The target is a four helix bundle protein from Bacteroidota.

Target sequence: MRDYQKLDVWKKSHLMVLYVYKFILPDFPAHEKYDLQSQVKRAAYSVPLNIVEGAGRRTEKDFAHFLDNALGSVQEMEYACFLAKDLEYLEESKYLEIYKMVGEVKAMLIGLIKHLRP

Starting nanobody, numbered sequentially along the chain: EVQLVESGGGLVQPGRSLTLSCAASGFTFNDYIMTWYRQAPGKQRELVAFIYRDLSYSADSVKGRFTISRDNAKNSIYLQMNSLRPEDTALYYCAATRPENLGSKNGLVYWGQGTQVTVSS

The two are predicted to dock like this:
């Protein structure tokens, strides 16, 4: 069983979630509160939650499975943020910032999954 | 009452360094997300860096040049600004918010008065 707090991917994903909550979610209009905004919120926090759950598993196979779920969640969030930008809810600069954070998290997840599944 | 006081701004030449400070009173800032923003005349306020506990983030526009840090004993955060450029000229603000206030457009945020940084020859 791993200490998730020592995982760089967890650290980066946690910072990503804080960024989303502080800078992305407030830009949504009220009518999206239970729609697109909710989708972005859920996808965001699901990333570190899946990493945390996987870190608690006994086998590398189970760990990698949860990292697959985390990767899926970060991709879902990336698209939802892109859609929010196209709908003009997000400024270009905020979208570009989250896009780069997502890219870092994705790269770390892919690398770790490859390590666990030689 | 929560109070944030920035200091350390000034006029500096391009390529030089400057350290901003933000002293907090009325709360223990460990439970707050502490943020540096900046705003140049005629531009929107933009994120520079934030810190929460031992995790910190610097915006892409200043990544590698600016670093946020904290000193719990002095209840203060700092912004180390290296390799300053004319485009870094702005009023720099310190802000504090609790995590439970995130995700709201009008969530409670405490602001400092700001400290001016001017980078010119």
């Amino acid at each position: 069983m791993r200490d998730y707090q020592k995982l760089d991917v967890w650290k980066k994903s946690h910072l990503m979630v804080l960024y989303v909550y502080k800078f992305i979610l407030p830009d949504f209009p009220a009518h999206e509160k239970y729609d697109l905004q909710s989708q972005v919120k859920r996808a965001a926090y699901s990333v570190p939650l899946n990493i945390v759950e996987g870190a608690g598993r006994r086998t590398e196979k189970d760990f990698a499975h949860f990292l697959d779920n985390a990767l899926g969640s970060v991709q879902e969030m990336e698209y939802a943020c892109f859609l929010a930008k196209d709908l003009e809810y997000l400024e270009e600069s905020k979208y570009l910032e989250i896009y780069k954070m997502v890219g870092e998290v994705k790269a770390m997840l892919i690398g770790l999954i490859k390590h666990l599944r030689p | 009452e929560v109070q944030l006081v920035e200091s350390g701004g000034g006029l500096v030449q391009p390529g030089r360094s400057l350290t901003l400070s933000c002293a907090a009173s009325g709360f223990t800032f460990n439970d707050y997300i502490m943020t540096w923003y900046r705003q140049a005349p005629g531009k929107q306020r933009e994120l520079v860096a934030f810190i929460y506990r031992d995790l910190s983030y610097s915006a892409d526009s200043v990544k590698g040049r600016f670093t946020i840090s904290r000193d719990n004993a002095k209840n203060s955060i700092y912004l180390q600004m290296n390799s300053l450029r004319p485009e870094d000229t702005a009023l720099y603000y310190c802000a504090a918010t609790r995590p439970e206030n995130l995700g709201s457009k009008n969530g409670l945020v405490y602001w400092g008065q700001g400290t001016q940084v001017t980078v010119s020859s």

All structures here, and all verdicts on whether a mutation strengthens, weakens or maintains binding, come from computation rather than measurement.

Trial 1 is L102V, in CDR3, where the binder's leucine rests against target Tyr21 and Lys22. Computed binding goes down sharply relative to the parent, meaning the best design so far. The variant has no reliable modelled placement, so the reason is an inference: valine is shorter and may not reach the surface that leucine covers.

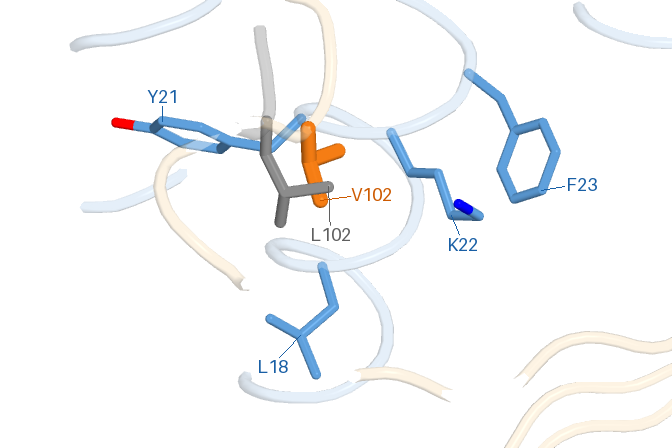
L102V overlaid on the parent's pose, with the old side chain gray, the new one orange, and target Leu18, Tyr21, Lys22 and Phe23 blue. Only one of the repeated predictions is pictured each time, with dashes for its possible hydrogen bonds; the text goes by what most predictions agree on, which may be fewer bonds.

Trial 2, Y57N, replaces a CDR2 tyrosine that hydrogen-bonds to target Glu97 and lies against both Glu97 and Met101. The mutation is expected to reduce affinity greatly, and no trustworthy complex emerges. Asparagine can still form hydrogen bonds, but probably lacks the reach and flat surface to serve both target residues.

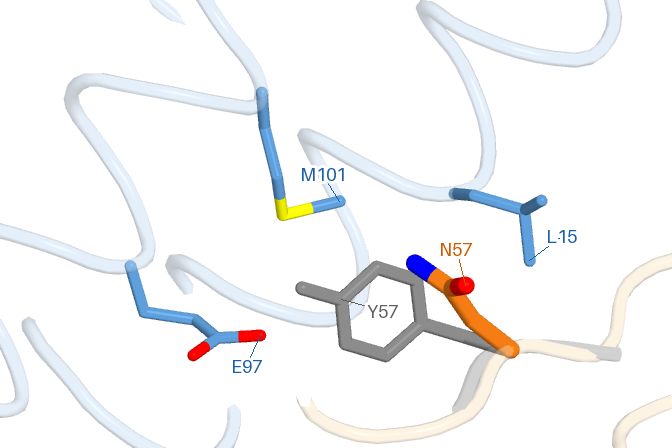
Y57N superimposed on the parent's pose, beside target Leu15, Glu97 and Met101.

Trial 3, Y57H/K105R, changes that same tyrosine along with a CDR3 lysine that contacts target Pro26. Predicted binding is essentially unchanged, and the parent stays. His57 keeps the hydrogen bond to target Glu97 and the contact with Met101, while Arg105 still meets Pro26. A smaller polar ring seems able to do most of tyrosine's job.

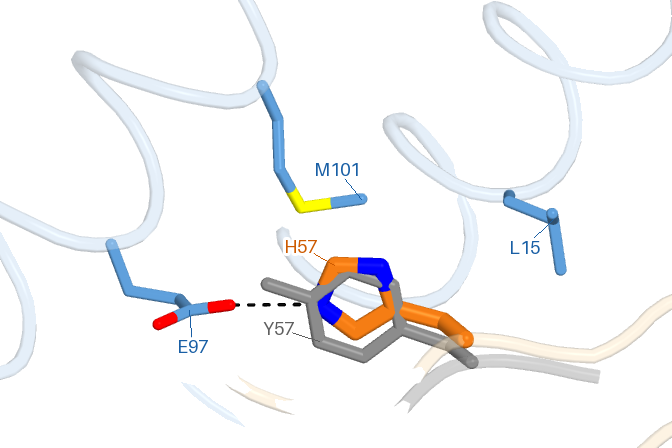
Y57H with target Leu15, Glu97 and Met101.

Trial 4, L102G, removes the side chain lying on target Tyr21 and Lys22. A large loss of affinity is predicted, with no dependable binding geometry. As with valine, lost nonpolar contact is a plausible cause, and glycine may also loosen the loop.

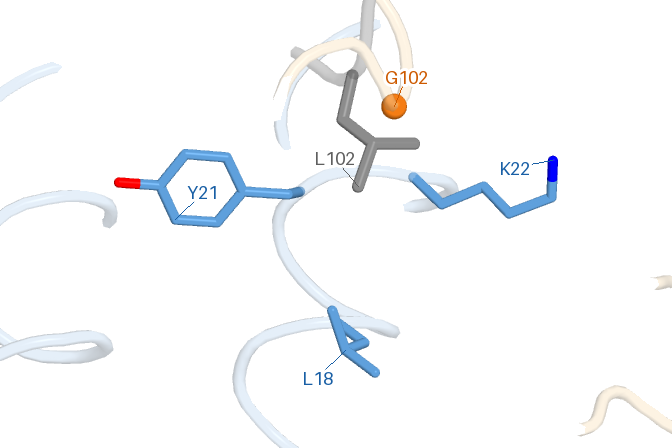
L102G near target Leu18, Tyr21 and Lys22.

In trial 5, L55V alters a CDR2 leucine nestled among target Trp10, Lys11, His14 and Leu15. Computed binding falls steeply, and the binder cannot be placed with confidence. Those residues span neighboring helical turns, which valine may be too short to bridge.

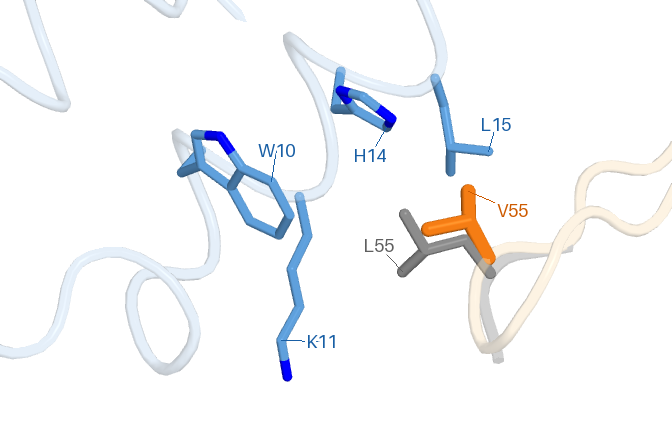
L55V laid onto the parent's pose, among target Trp10, Lys11, His14 and Leu15.

Trial 6 moves next door with S56L, at a serine that only grazes target Leu15. This is expected to reduce affinity severely. The modelled complex is too uncertain to explain why, though a bulky side chain might disturb the loop between binder Leu55 and Tyr57.

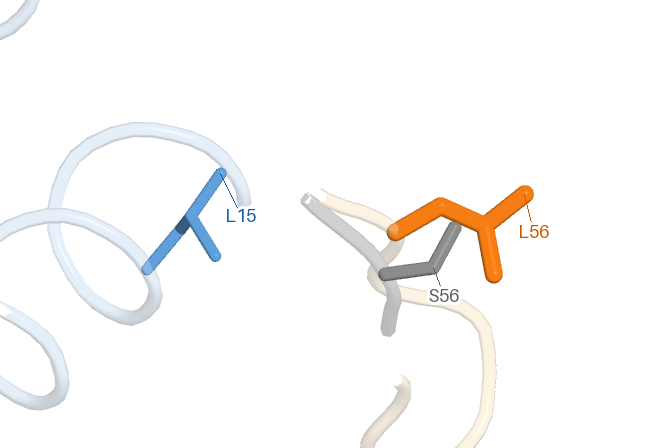
S56L beside target Leu15.

Trial 7 is A59V/G103S. The CDR2 alanine has marginal contact with target Glu97, and the CDR3 glycine forms a backbone-to-backbone hydrogen bond with target Tyr21. Computed binding holds about level, so neither mutation is kept. Val59 now sits against Glu97, and Ser103 touches Tyr21 without the backbone bond. A gain might be offsetting a loss, or both changes may matter little.

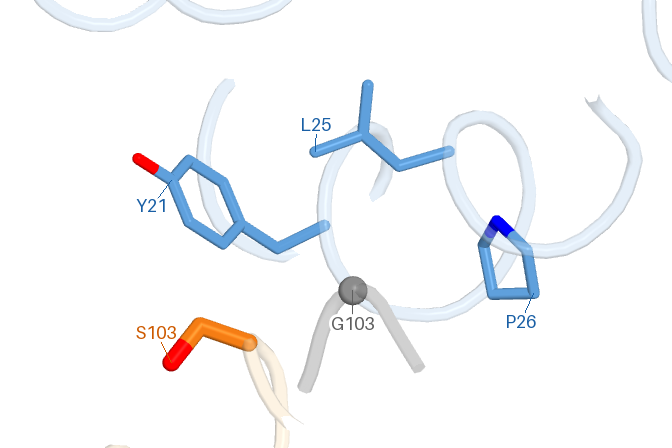
G103S with target Tyr21, Leu25 and Pro26.

Trial 8, Y57F/L102I, removes the hydroxyl from the tyrosine bonded to target Glu97 and reshapes the leucine on target Tyr21 and Lys22. Together they are expected to reduce affinity greatly, and the binding mode is left unresolved. Either the missing hydrogen bond donor or isoleucine's branching near the backbone could be responsible.

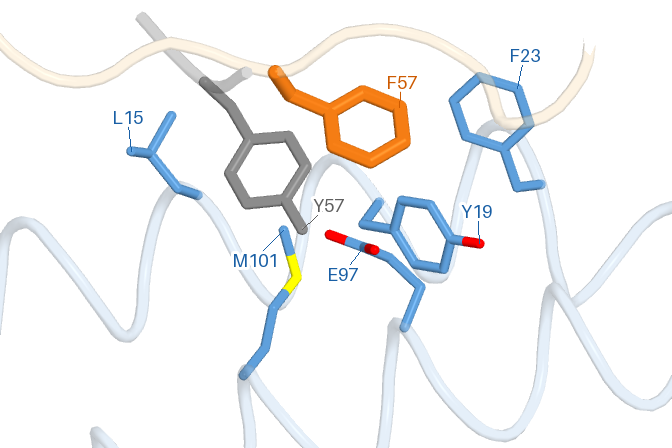
Y57F with nearby target residues, including Leu15, Glu97 and Met101.

Trial 9, A59G, takes the methyl group off the alanine at the edge of target Glu97. Computed binding goes far down, with no credible placement of the binder. Such a faint contact hardly explains this, so added backbone flexibility is one possibility.

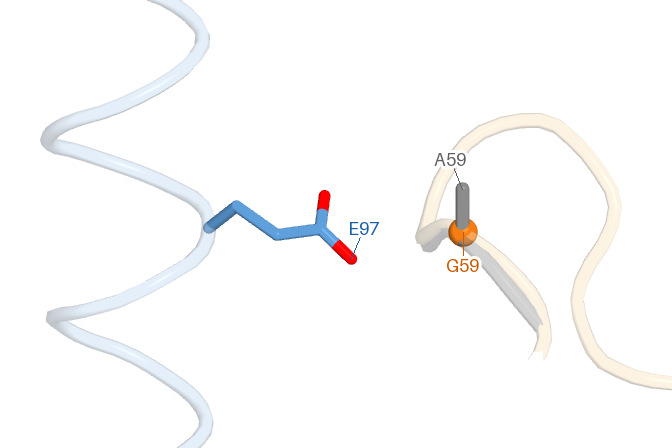
A59G overlaid on the parent's pose, next to target Glu97.

Trial 10 is I33L, at a CDR1 isoleucine that lightly brushes target Leu18 and Lys22. The mutation is expected to enhance affinity greatly, and this variant becomes the parent. Leu33 itself only skims Leu18, but binder Thr97 gains a hydrogen bond to target Lys22, while binder Thr35 loses its contact with that lysine. The benefit may therefore be indirect, arising from a rearrangement around Lys22.

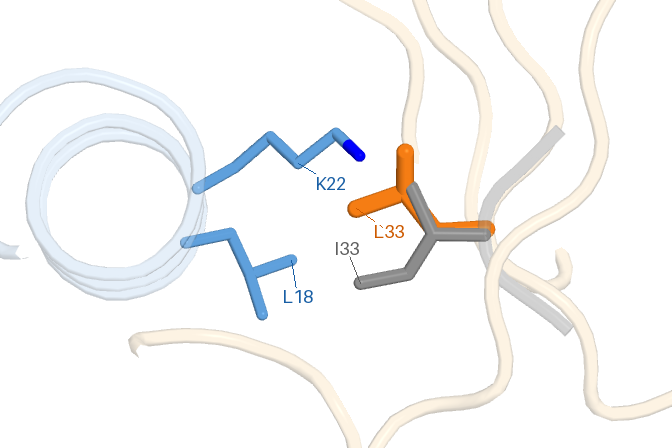
I33L with target Leu18 and Lys22.

Trial 11, S104Y, puts a large ring at a CDR3 position that scarcely reaches target Pro26. There is no appreciable change in computed binding, and the mutation is not kept. Tyrosine makes just as little contact, suggesting that its extra bulk finds nothing to rest on.

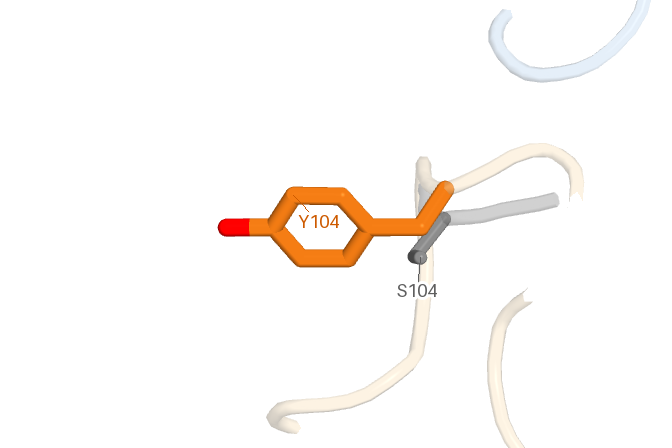
S104Y, with no target residue close enough to draw.

Trial 12 is F50W/V109D. The CDR2 phenylalanine covers target Leu15, Leu18, Tyr19 and Phe23, while the CDR3 valine just grazes target Lys22. Predicted affinity drops heavily. Asp109 forms a salt bridge with Lys22, but Trp50 loses Tyr19, and binder Leu55 loses target Trp10. The larger ring may shift CDR2, or the aspartate may be costly to desolvate. Either way, the new salt bridge does not rescue the pair.

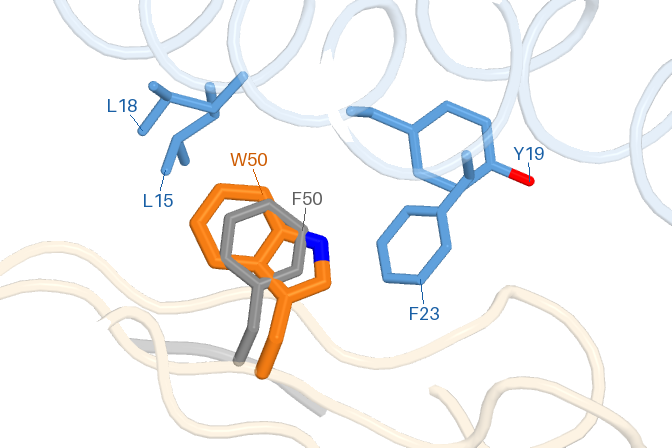
F50W against target Leu15, Leu18, Tyr19 and Phe23.

Trial 13, T97N, swaps the CDR3 threonine that hydrogen-bonds to target Lys22. Computed binding goes down. Asn97 retains the bond and even adds packing against the lysine, so the contacts do not account for the loss. Threonine's branched shape may better support the base of the loop.

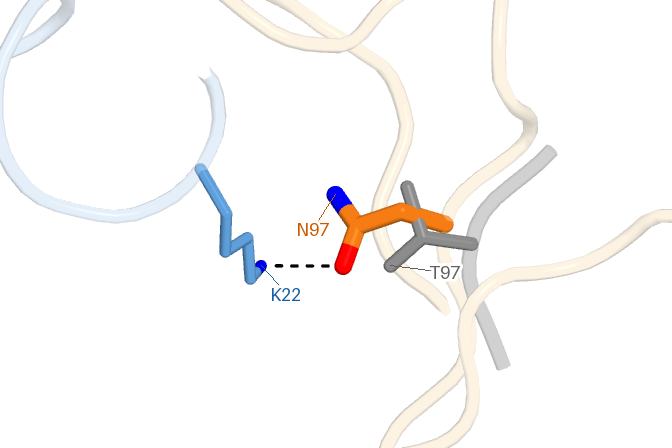
T97N beside target Lys22.

Trial 14, S58R/K105W, changes two residues with only glancing contacts in this parent, the CDR2 serine with target Glu97 and the CDR3 lysine with target Pro26. The pair is expected to reduce affinity by a wide margin and yields no convincing complex. One or both larger side chains may be hard to accommodate.

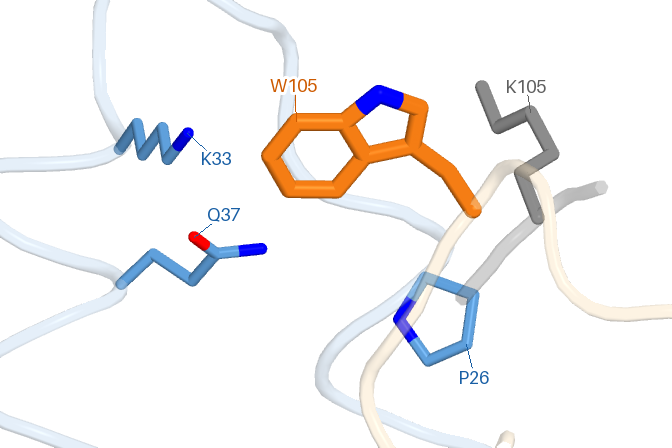
K105W with target Pro26, Lys33 and Gln37.

Trial 15, Y52R/Y57H, replaces two CDR2 tyrosines, the first lying on target Leu18 and the second engaging target Glu97 and Met101. Computed binding goes up, and both mutations join I33L in the parent. Arg52 still contacts Leu18, His57 keeps the Glu97 hydrogen bond and the Met101 contact, and binder Leu33 now settles against target Lys22. The neutral result for Y57H/K105R makes Arg52 a tempting explanation, but neither mutation is tested alone.

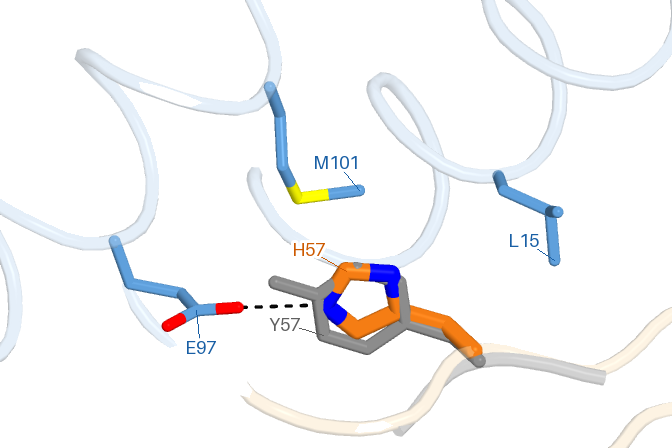
Y57H alongside target Leu15, Glu97 and Met101.

Trial 16 is N101D, at a CDR3 asparagine with no persistent target contact. This is expected to enhance affinity, and it is carried forward. Asp101 has no stable partner on the target either, so the contacts offer no explanation. Its negative charge might favor a useful loop shape or attract target lysines from a distance.

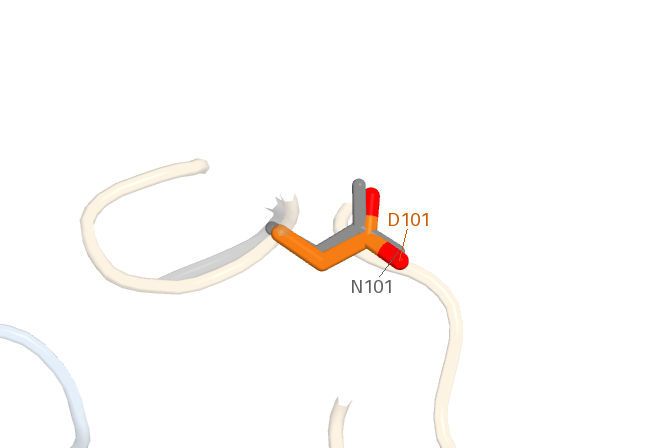
N101D, with no target residue within drawing range.

Trial 17 is T35V/G103L. The CDR1 threonine sits at the fringe of target Phe23, and the glycine supplies the backbone hydrogen bond to target Tyr21. Computed binding declines sharply, leaving the parent in place. Val35 now presses on Phe23, while Leu103 contacts Tyr21 without the backbone bond. That bond also disappears in the neutral trial 7, so its loss alone is a doubtful explanation. Leucine's bulk or the missing threonine hydroxyl could contribute.

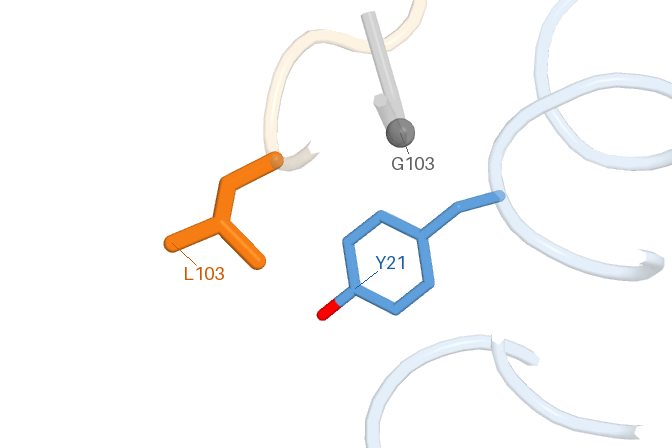
G103L near target Tyr21, with the parent laid onto the variant's pose.

The best design overall is I33L/Y52R/Y57H/N101D, from trial 16. It is predicted to bind far better than the starting nanobody, and its interface is modelled with confidence.

Final sequence: EVQLVESGGGLVQPGRSLTLSCAASGFTFNDYLMTWYRQAPGKQRELVAFIRRDLSHSADSVKGRFTISRDNAKNSIYLQMNSLRPEDTALYYCAATRPEDLGSKNGLVYWGQGTQVTVSS

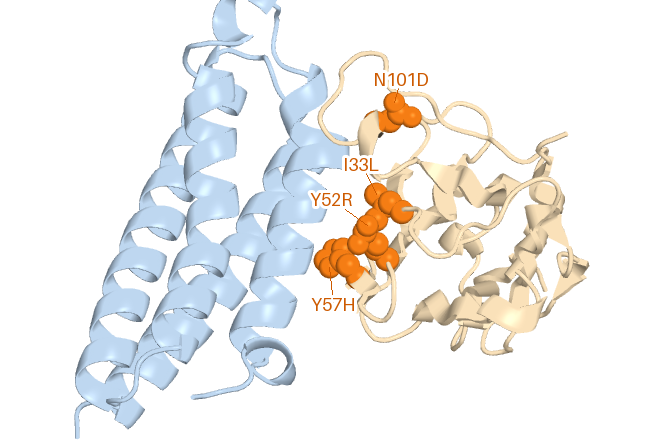
The final complex, with the target pale blue, the binder pale orange, and side chains that differ from the start as orange spheres.

The predictions favor a binder that covers the target's helical face from Trp10 to Phe23 with closely fitted nonpolar side chains. Binder Phe50 lies over target Leu15, Leu18, Tyr19 and Phe23, supported by framework Tyr37 and Leu47. On either side, leucine is favored at binder position 55, by target Trp10 and His14, and at 102, by target Tyr21 and Lys22. Around that lysine, the preferred binder residues are Leu33 for shape and Thr97 for a hydrogen bond, while Gly103 bonds to the backbone of target Tyr21.

On the target's Glu97 and Met101 patch, the models favor a ring that can hydrogen-bond at binder position 57, either histidine or tyrosine. Binder Asp60 adds a backbone hydrogen bond with target Glu97 and a salt bridge to Lys100, though it is never varied. Arg52 together with His57 also improves computed binding, as does Asp101 without any lasting contact.

The changes to avoid, by these predictions, are shortening binder Leu55 or Leu102, and placing asparagine at 57 or 97, leucine at 56 or glycine at 59. Larger residues at 50, 58 and 105 (Trp, Arg and Trp) and leucine at 103 also deserve caution, although each is seen only in a double mutant. On this target, an added contact does not reliably raise predicted affinity, and preserving the fit of the existing ones appears to matter more.